# Exploring a nanobody interface with a bacterial DUF4279 protein

The starting design is a nanobody that sits against a bacterial DUF4279 domain-containing protein, mainly through its CDR1 and CDR3 loops. All structures here are computed, and each effect on binding is a model's judgment of the interface rather than a measurement.

Target sequence: MDTNEGRVYFALDGDDFDPDEVTKFLGIQPTSVMRKGSKVDGKLPKINSWSVSTENVVNEHIDVFEMATEIINILKPKKNLIIQAKERFNVSPRLEVVLWFSVNEEHSTPAIGFEPETVSFLGEIGAFIDIDTYKH

Starting nanobody: QVQLVESGGGLVQAGGSLRLSCAASGILRTLDIMAWYRQDPGKQRALVARIEIDGSTNYDDSVKGRFTISRDNAKNTVHLQMNSLKPEDTAVYYCNADRYGDRWEYWGQGTQVTVSS

A model of the two together, with the target as the first chain:
């Protein structure tokens, strides 16, 4: 099926931290944990990563504003702990947008953007935004 | 899904040639490094040839002068021209790709090359 797909996730990345300790420290269950050197279908991780993701959305209309807000709402209660986690675990915070664009020209391109509250929160925790785009 | 898809493997007699190709499907970004590795039965994967986005290459000594790596940056495609093949070149050949600063590197599923005497 050729339509737009997307998800947004927050990640804490580092070379040597234990993702299970991050789970305990933040009290947030991760959606995914990536461990350096583990084999995952066609990928070989170069770092450890702890992440919380939206579901993958398959829709003609993708709204990054909404998906990013969903993630930020999960993280807000733990803002100060996330800031502490950076030094405690030597990790860097990141918000990731992953998009697969439909090649069907009748489908709208995704709405890509962030609400002011999202931008403010990311700034406070020192997170950067990365956007990975792919085509079908 | 991003996938590296290898093609061009097969059975060839010693002294013959094969051209391996690998295409990165689904990626819009140019990859900084593309490479071929091979795995002999019972051994770990070993680098055969590597090419950077600027065209700089590196070859294992055992294939220098016989193998040529090349890439098409616009298509994220890498090729390995394998000439003067020897039975010891028999292995599964894997495509590998990476971007500097990325959190993972990509691997294909491999293509068998068999060189008969």
């Amino acid at each position: 099926m050729d339509t737009n797909e997307g998800r947004v996730y927050f990640a804490l990345d580092g070379d040597d931290f234990d993702p299970d300790e991050v789970t305990k420290f933040l009290g947030i269950q991760p959606t995914s944990v990536m461990r350096k050197g583990s084999k995952v279908d066609g990928k070989l991780p170069k770092i450890n990563s702890w992440s919380v993701s939206t579901e993958n959305v398959v829709n003609e209309h993708i709204d990054v504003f909404e998906m990013a807000t969903e993630i930020i709402n999960i993280l807000k209660p733990k803002k100060n702990l996330i800031i502490q986690a950076k030094e405690r675990f030597n990790v860097s915070p990141r918000l990731e947008v992953v998009l697969w664009f439909s090649v069907n020209e009748e489908h709208s391109t995704p709405a890509i953007g962030f609400e002011p509250e999202t931008v403010s929160f990311l700034g406070e925790i020192g997170a950067f935004i990365d956007i990975d785009t792919y085509k079908h | 899904q991003v996938q590296l898809v290898e093609s061009g493997g097969g059975l060839v007699q010693a002294g013959g040639s094969l051209r391996l190709s690998c295409a990165a499907s689904g990626i819009l970004r140019t990859l900084d490094i593309m490479a071929w590795y091979r795995q002999d039965p019972g051994k770990q994967r070993a680098l055969v040839a590597r090419i950077e986005i600027d065209g700089s290459t590196n070859y294992d000594d055992s294939v220098k002068g016989r193998f040529t790596i090349s890439r098409d940056n616009a298509k994220n495609t890498v090729h390995l021209q394998m000439n003067s093949l020897k039975p010891e070149d028999t292995a599964v050949y894997y495509c590998n790709a990476d971007r500097y600063g990325d959190r993972w590197e990509y691997w294909g599923q491999g293509t068998q090359v068999t060189v008969s005497s």

Numbering runs sequentially along each chain, with no antibody numbering scheme. CDR1 lies along the target's last strand, where binder L28 nestles among target F101, T133, Y134 and K135, and binder R29 pairs with target D130 and D132. CDR3 follows the target loop from G42 to I47, making backbone hydrogen bonds, while binder R103 reaches toward the acidic residues of the sheet.

Every mutation is in the nanobody. Each mutant is built on, and compared with, the best design so far, called the incumbent.

## G26M

Binder G26, in CDR1, makes only a backbone hydrogen bond to target K135. With methionine here, predicted binding is stronger, and the mutant becomes the incumbent.

M26 keeps that bond and leans against target W100, probably covering nonpolar surface that glycine cannot. Hydrogen bonds also appear between the backbones of binder L28 and target T133, and between binder Y106 and target Y134.

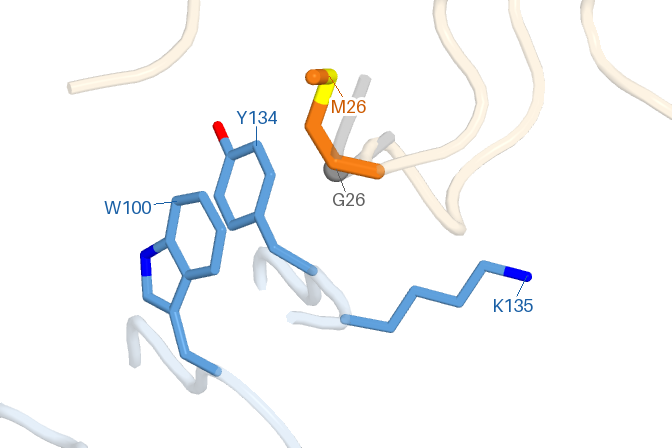
G26M near target W100, Y134 and K135, with the old side chain gray, the new one orange and target residues blue. The close-ups each come from a single predicted structure, whose polar contacts are dashed; only those that persist from model to model count as bonds in the text.

## E105V

In CDR3, binder E105 rests against target L44, and their backbones share a hydrogen bond. Valine is predicted to be severely damaging, so E105 stays.

The model finds no reliable placement for the mutant. A branched side chain may fit poorly against this loop, though the contacts do not settle the cause.

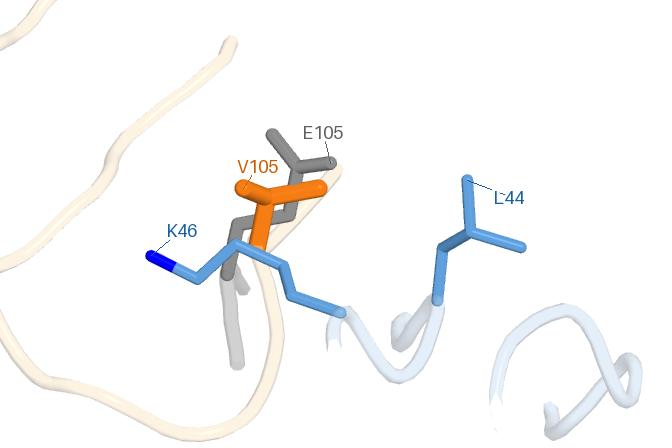
E105V beside target L44 and K46.

## I27V and Y106W

Binder I27 touches target Y134, while binder Y106 hydrogen-bonds to that tyrosine and lies against target K43. The pair of mutations is expected to hurt and is dropped.

V27 only grazes target Y134 and K135, and W106 only grazes target G42 and K43. The backbone bond from binder L28 to target T133 and the salt bridge from binder R29 to target D130 also disappear. Either mutation could be loosening the fit.

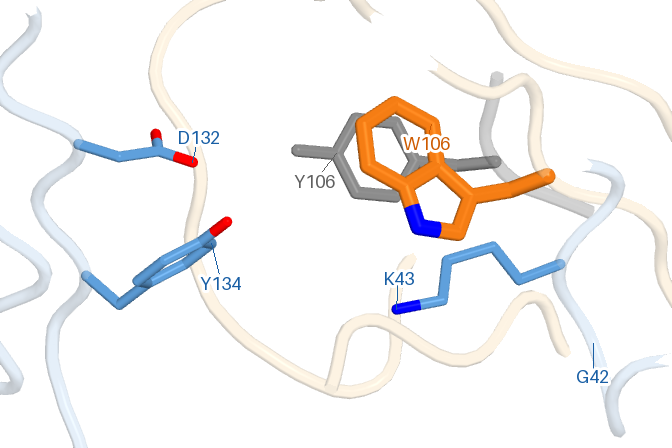
Y106W among target G42, K43, D132 and Y134.

## L28A and R99Y

Binder L28 fills the space among target F101 and T133 to K135, whereas binder R99 just brushes target K46 and D132. By the model, this mutant is much less likely to bind, and the incumbent stands.

No trustworthy pose emerges. Shrinking a well-surrounded leucine plausibly leaves a cavity, but the tyrosine may contribute too.

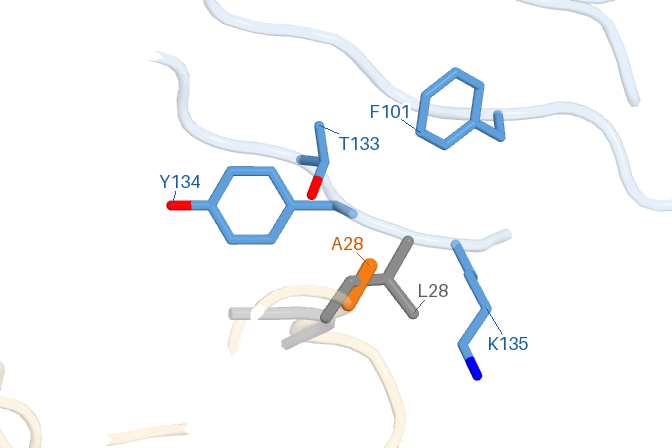
L28A with target F101, T133, Y134 and K135.

## T30S and W104Y

Binder T30 has no persistent contact, and binder W104 lies against target M34 and K43. The mutations are predicted to be tolerated, with about the same binding, so the incumbent remains.

S30 likewise makes no lasting contact. Y104 keeps the tryptophan's partners and adds target P45, while binder V2 now touches target K43. Another aromatic ring seems able to serve at 104.

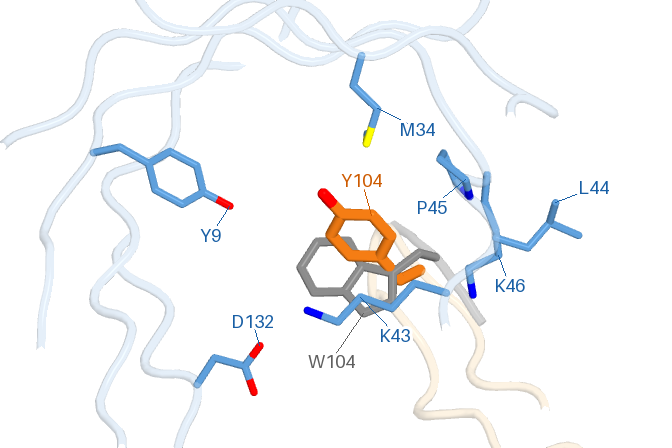
W104Y surrounded by target Y9, M34, K43 to K46 and D132.

## R29S and Y106R

Binder R29 forms salt bridges with target D130 and D132, and binder Y106 spans target K43 and Y134. Predicted affinity is far lower for this mutant, which is set aside.

Its position on the target is uncertain. Serine cannot make the salt bridges, and arginine would put positive charge beside target K43. Either could matter.

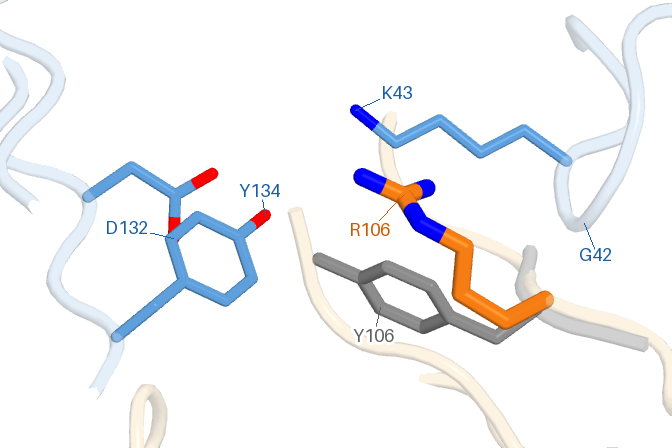
Y106R, overlaid on the earlier design's pose, near target G42, K43, D132 and Y134.

## W104V and Y106I

Both binder aromatics flank target K43, with W104 also touching target M34 and Y106 bonding to target Y134. Replacing them together makes predicted binding much weaker, so both are retained.

The model cannot place this mutant with confidence. Branched aliphatic groups are probably poor substitutes for flat rings along a lysine's hydrocarbon stem, and isoleucine lacks the hydroxyl.

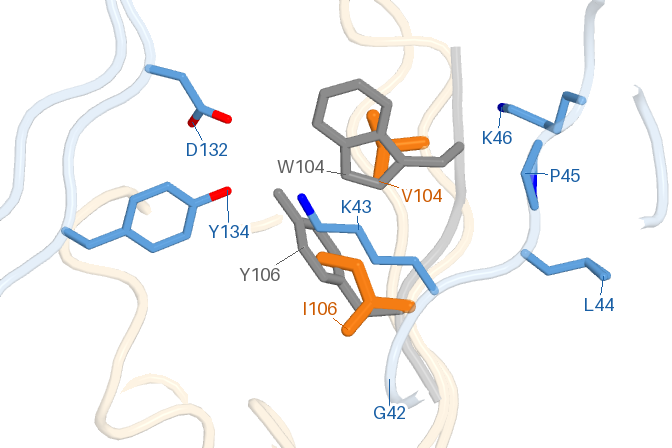
W104V and Y106I, laid onto the earlier design's pose, with target G42 to K46, D132 and Y134.

## M26S

Binder M26 contacts target W100 and bonds to the backbone of target K135. Serine is expected to hurt, and methionine stays.

S26 preserves both interactions, so the contacts alone do not explain the loss. Methionine's longer, nonpolar side chain may simply cover the tryptophan better.

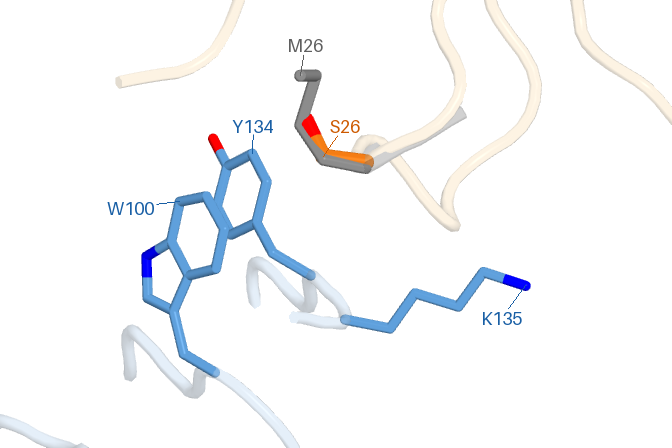
M26S next to target W100, Y134 and K135.

## L28Y and R29K

Binder L28 is tucked against target F101 and the last strand, while binder R29 pairs with target D130 and D132. These mutations are predicted to be highly damaging and are discarded.

No dependable pose results. Tyrosine may crowd the leucine's site, or lysine may miss the arginine's geometry despite sharing its charge.

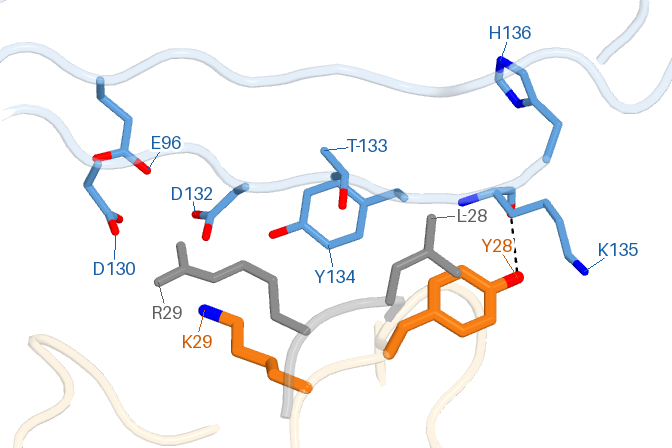
L28Y and R29K near target E96, D130 and D132 to H136.

## Y106F

Binder Y106 lies against target K43 and hydrogen-bonds to target Y134. Without its hydroxyl, predicted affinity is lower, so tyrosine is kept.

F106 still touches the lysine but loses the hydrogen bond. Although binder R99 gains a salt bridge to target D130, the net loss suggests that the hydroxyl is useful.

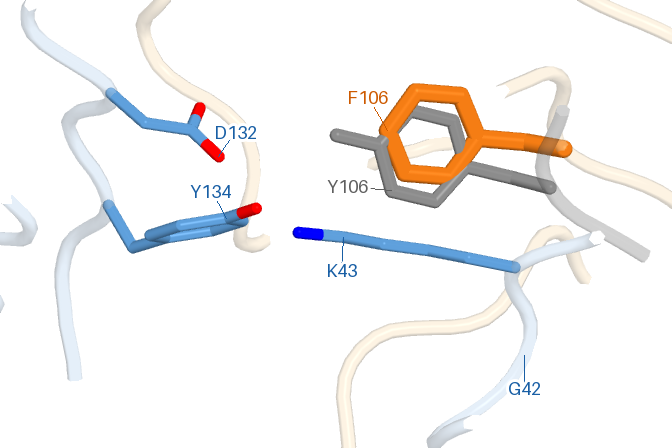
Y106F alongside target G42, K43, D132 and Y134.

## R29N and R103I

Binder R29 pairs with target D130 and D132. Binder R103 pairs with target E96 and D130 and touches target I47, but also sits close to the positively charged target R94. Replacing both arginines is predicted to be advantageous, giving a new incumbent.

N29 hydrogen-bonds to the backbone of target I131 and T133, and to the T133 side chain. I103 keeps the I47 contact and the backbone bond to target K46. Binder R99 now bonds to that same backbone and pairs with target D130, and binder D98 presses against target K46. Better strand bonding and relief of charge repulsion may both contribute.

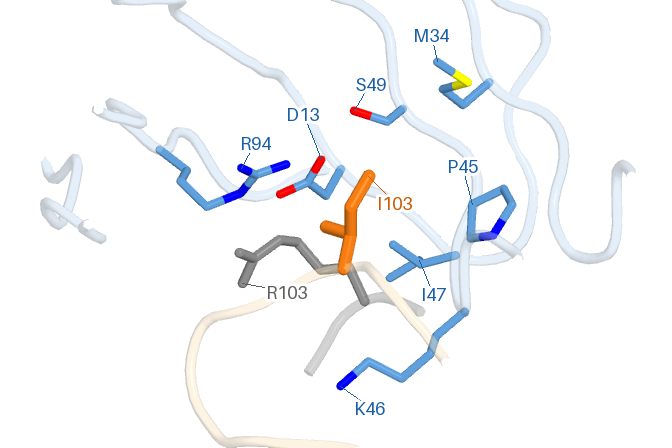
R103I among target D13, M34, P45, K46, I47, S49 and R94.

## N29Q

Binder N29 hydrogen-bonds to target I131 and T133. With glutamine, one methylene longer, predicted binding is far weaker, and N29 stays.

Q29 makes the same bonds, and binder I103 gains contact with target R94. However, binder D98 loses its close packing with target K46, and binder R99 its backbone bond there. The extra length may shift the loops, though these changes hardly explain so large an effect.

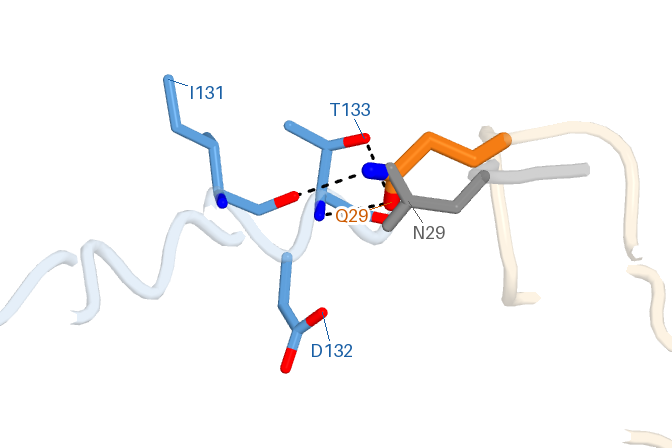
N29Q against target I131, D132 and T133.

## M26G and I103R

Binder M26 covers target W100, and binder I103 touches target I47. Restoring both starting residues leaves the nanobody much less likely to bind, by the model, so the incumbent holds.

The mutant has no convincing pose. N29, the only remaining change from the start, appears insufficient without one or both of these nonpolar side chains.

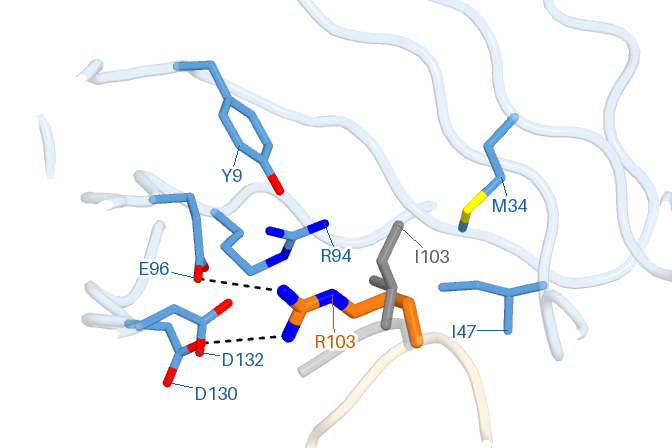
I103R with target Y9, M34, I47, R94, E96, D130 and D132.

## Y100R and G101I

At the CDR3 tip, binder Y100 skims target D130, and binder G101 lies loosely near target R94, E96, F128 and D130. The mutations are expected to help, and this mutant becomes the incumbent.

I101 settles against target F128 and D130, while R100 makes no consistent contact. Binder I103 reaches target D13 and R94. Around target K46, binder D102 gains a salt bridge, while the backbone bonds from binder R99 and D102 and the packing of binder D98 are lost. Covering F128 is a plausible source of the gain, but neither mutation is tested alone.

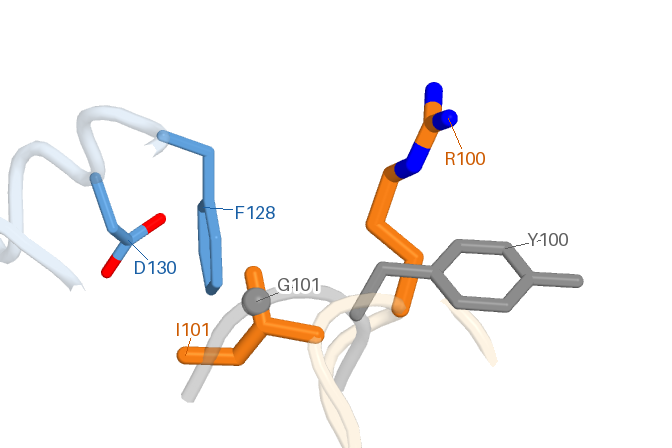
G101I and Y100R near target F128 and D130.

## E105S and Y106P

Binder E105 lies along target L44 and K46, bonding to the L44 backbone, and binder Y106 links target K43 and Y134. Predicted affinity drops sharply, and neither mutation is kept.

S105 retains only the K46 contact, and P106 has no stable partner. Binder V2 loses target W100 and Y134, and binder I103 loses target D13, although binder W104 gains target M34. Proline may distort the backbone, but serine's share is unknown.

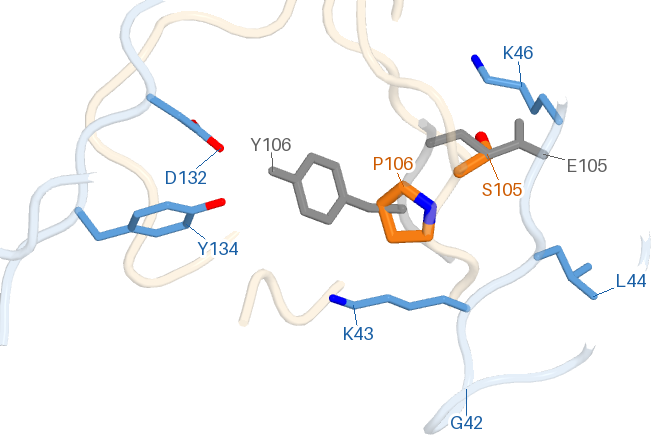
E105S and Y106P with target G42, K43, L44, K46, D132 and Y134.

## N29R

Binder N29 is hydrogen-bonded to target I131 and T133. Returning to arginine is predicted to be very damaging, so asparagine remains.

R29 pairs with target D130 and keeps the I131 bond, but the T133 bonds vanish and binder W104 loses contact with target D132. With binder R99 already serving the aspartates in the incumbent, a short amide seems more valuable here than another charge.

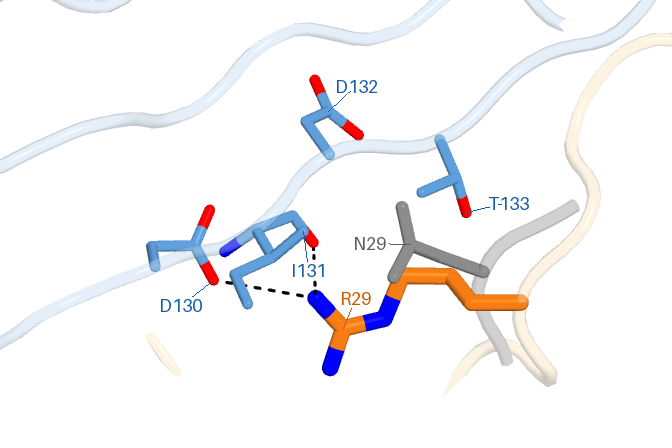
N29R beside target D130 to T133.

## R99Q and Y106R

Binder R99 pairs with target D130 and D132 and bonds to the backbone of target I131. Binder Y106 contacts target K43 and Y134. The double mutation is expected to hurt greatly and is not adopted.

The model offers no secure pose. Losing the salt bridges could be responsible, but so could Y106R, which also appears in an earlier mutant with a similar outcome.

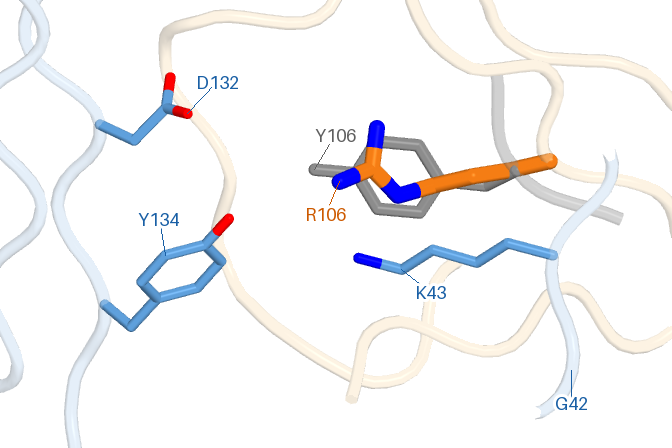
Y106R close to target G42, K43, D132 and Y134.

## I27L and I103T

Binder I27 touches target Y134, and binder I103 sits among target D13, I47 and R94. Predicted binding is much weaker, leaving the incumbent in place.

L27 still meets the tyrosine. T103 keeps target I47 and the K46 backbone bond but no longer reaches D13 or R94. Binder W104 loses target D132, while binder W107 gains a backbone bond to target G42. The smaller, more polar threonine is the likelier cause, though it is not isolated.

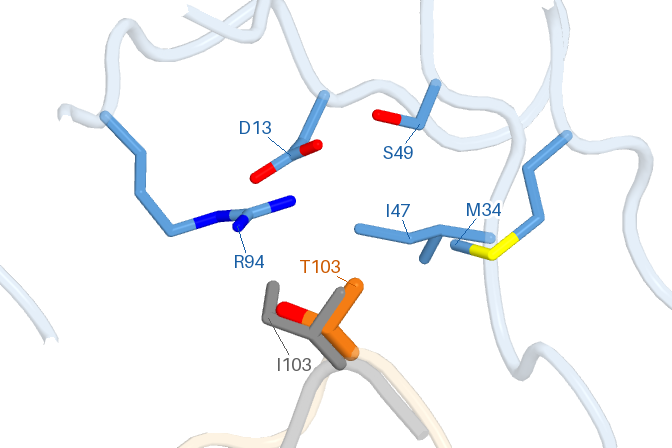
I103T among target D13, M34, I47, S49 and R94.

## The final design

The best design overall carries G26M, R29N, Y100R, G101I and R103I. Its predicted binding is far stronger than that of the start, and the model is confident in its interface.

Final nanobody: QVQLVESGGGLVQAGGSLRLSCAASMILNTLDIMAWYRQDPGKQRALVARIEIDGSTNYDDSVKGRFTISRDNAKNTVHLQMNSLKPEDTAVYYCNADRRIDIWEYWGQGTQVTVSS

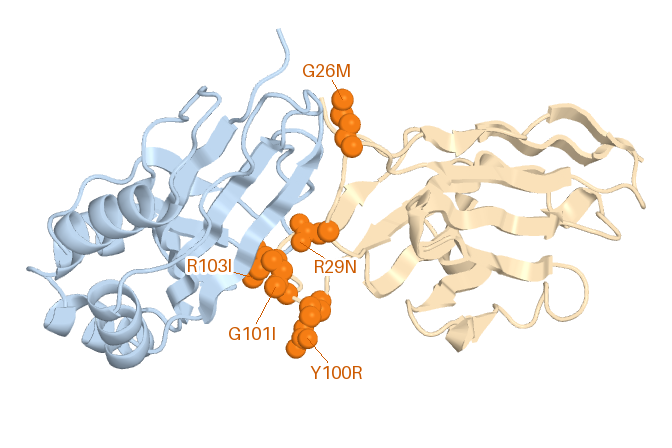
The final complex, with the target pale blue, the binder pale orange and side chains that differ from the start as orange spheres.

## What this target wants from a binder

Along the target's last strand, the predictions favor a CDR1 that combines nonpolar cover with well-placed hydrogen bonds. Binder M26 covers target W100, binder I27 and L28 enclose target Y134, and a short amide at binder 29 bonds to target I131 and T133.

In CDR3, the favored arrangement has binder R99 meeting target D130 and D132, with isoleucines at binder 101 and 103 against target F128 and I47. Binder D98 and D102 pair with target K46, and binder E105 follows the backbone of target L44. Beside target K43, tryptophan or tyrosine appears suitable at binder 104, while binder 106 is best as tyrosine, whose hydroxyl reaches target Y134.

The single mutations argue against serine at binder 26, glutamine or arginine at 29 once its surroundings are remodelled, valine at 105 and phenylalanine at 106. Paired mutations suggest, less directly, avoiding a change of size at binder 28, arginine or threonine at 103, and loss of the aromatic rings. Even beside an acidic patch, the predictions favor a close fit over simply adding salt bridges.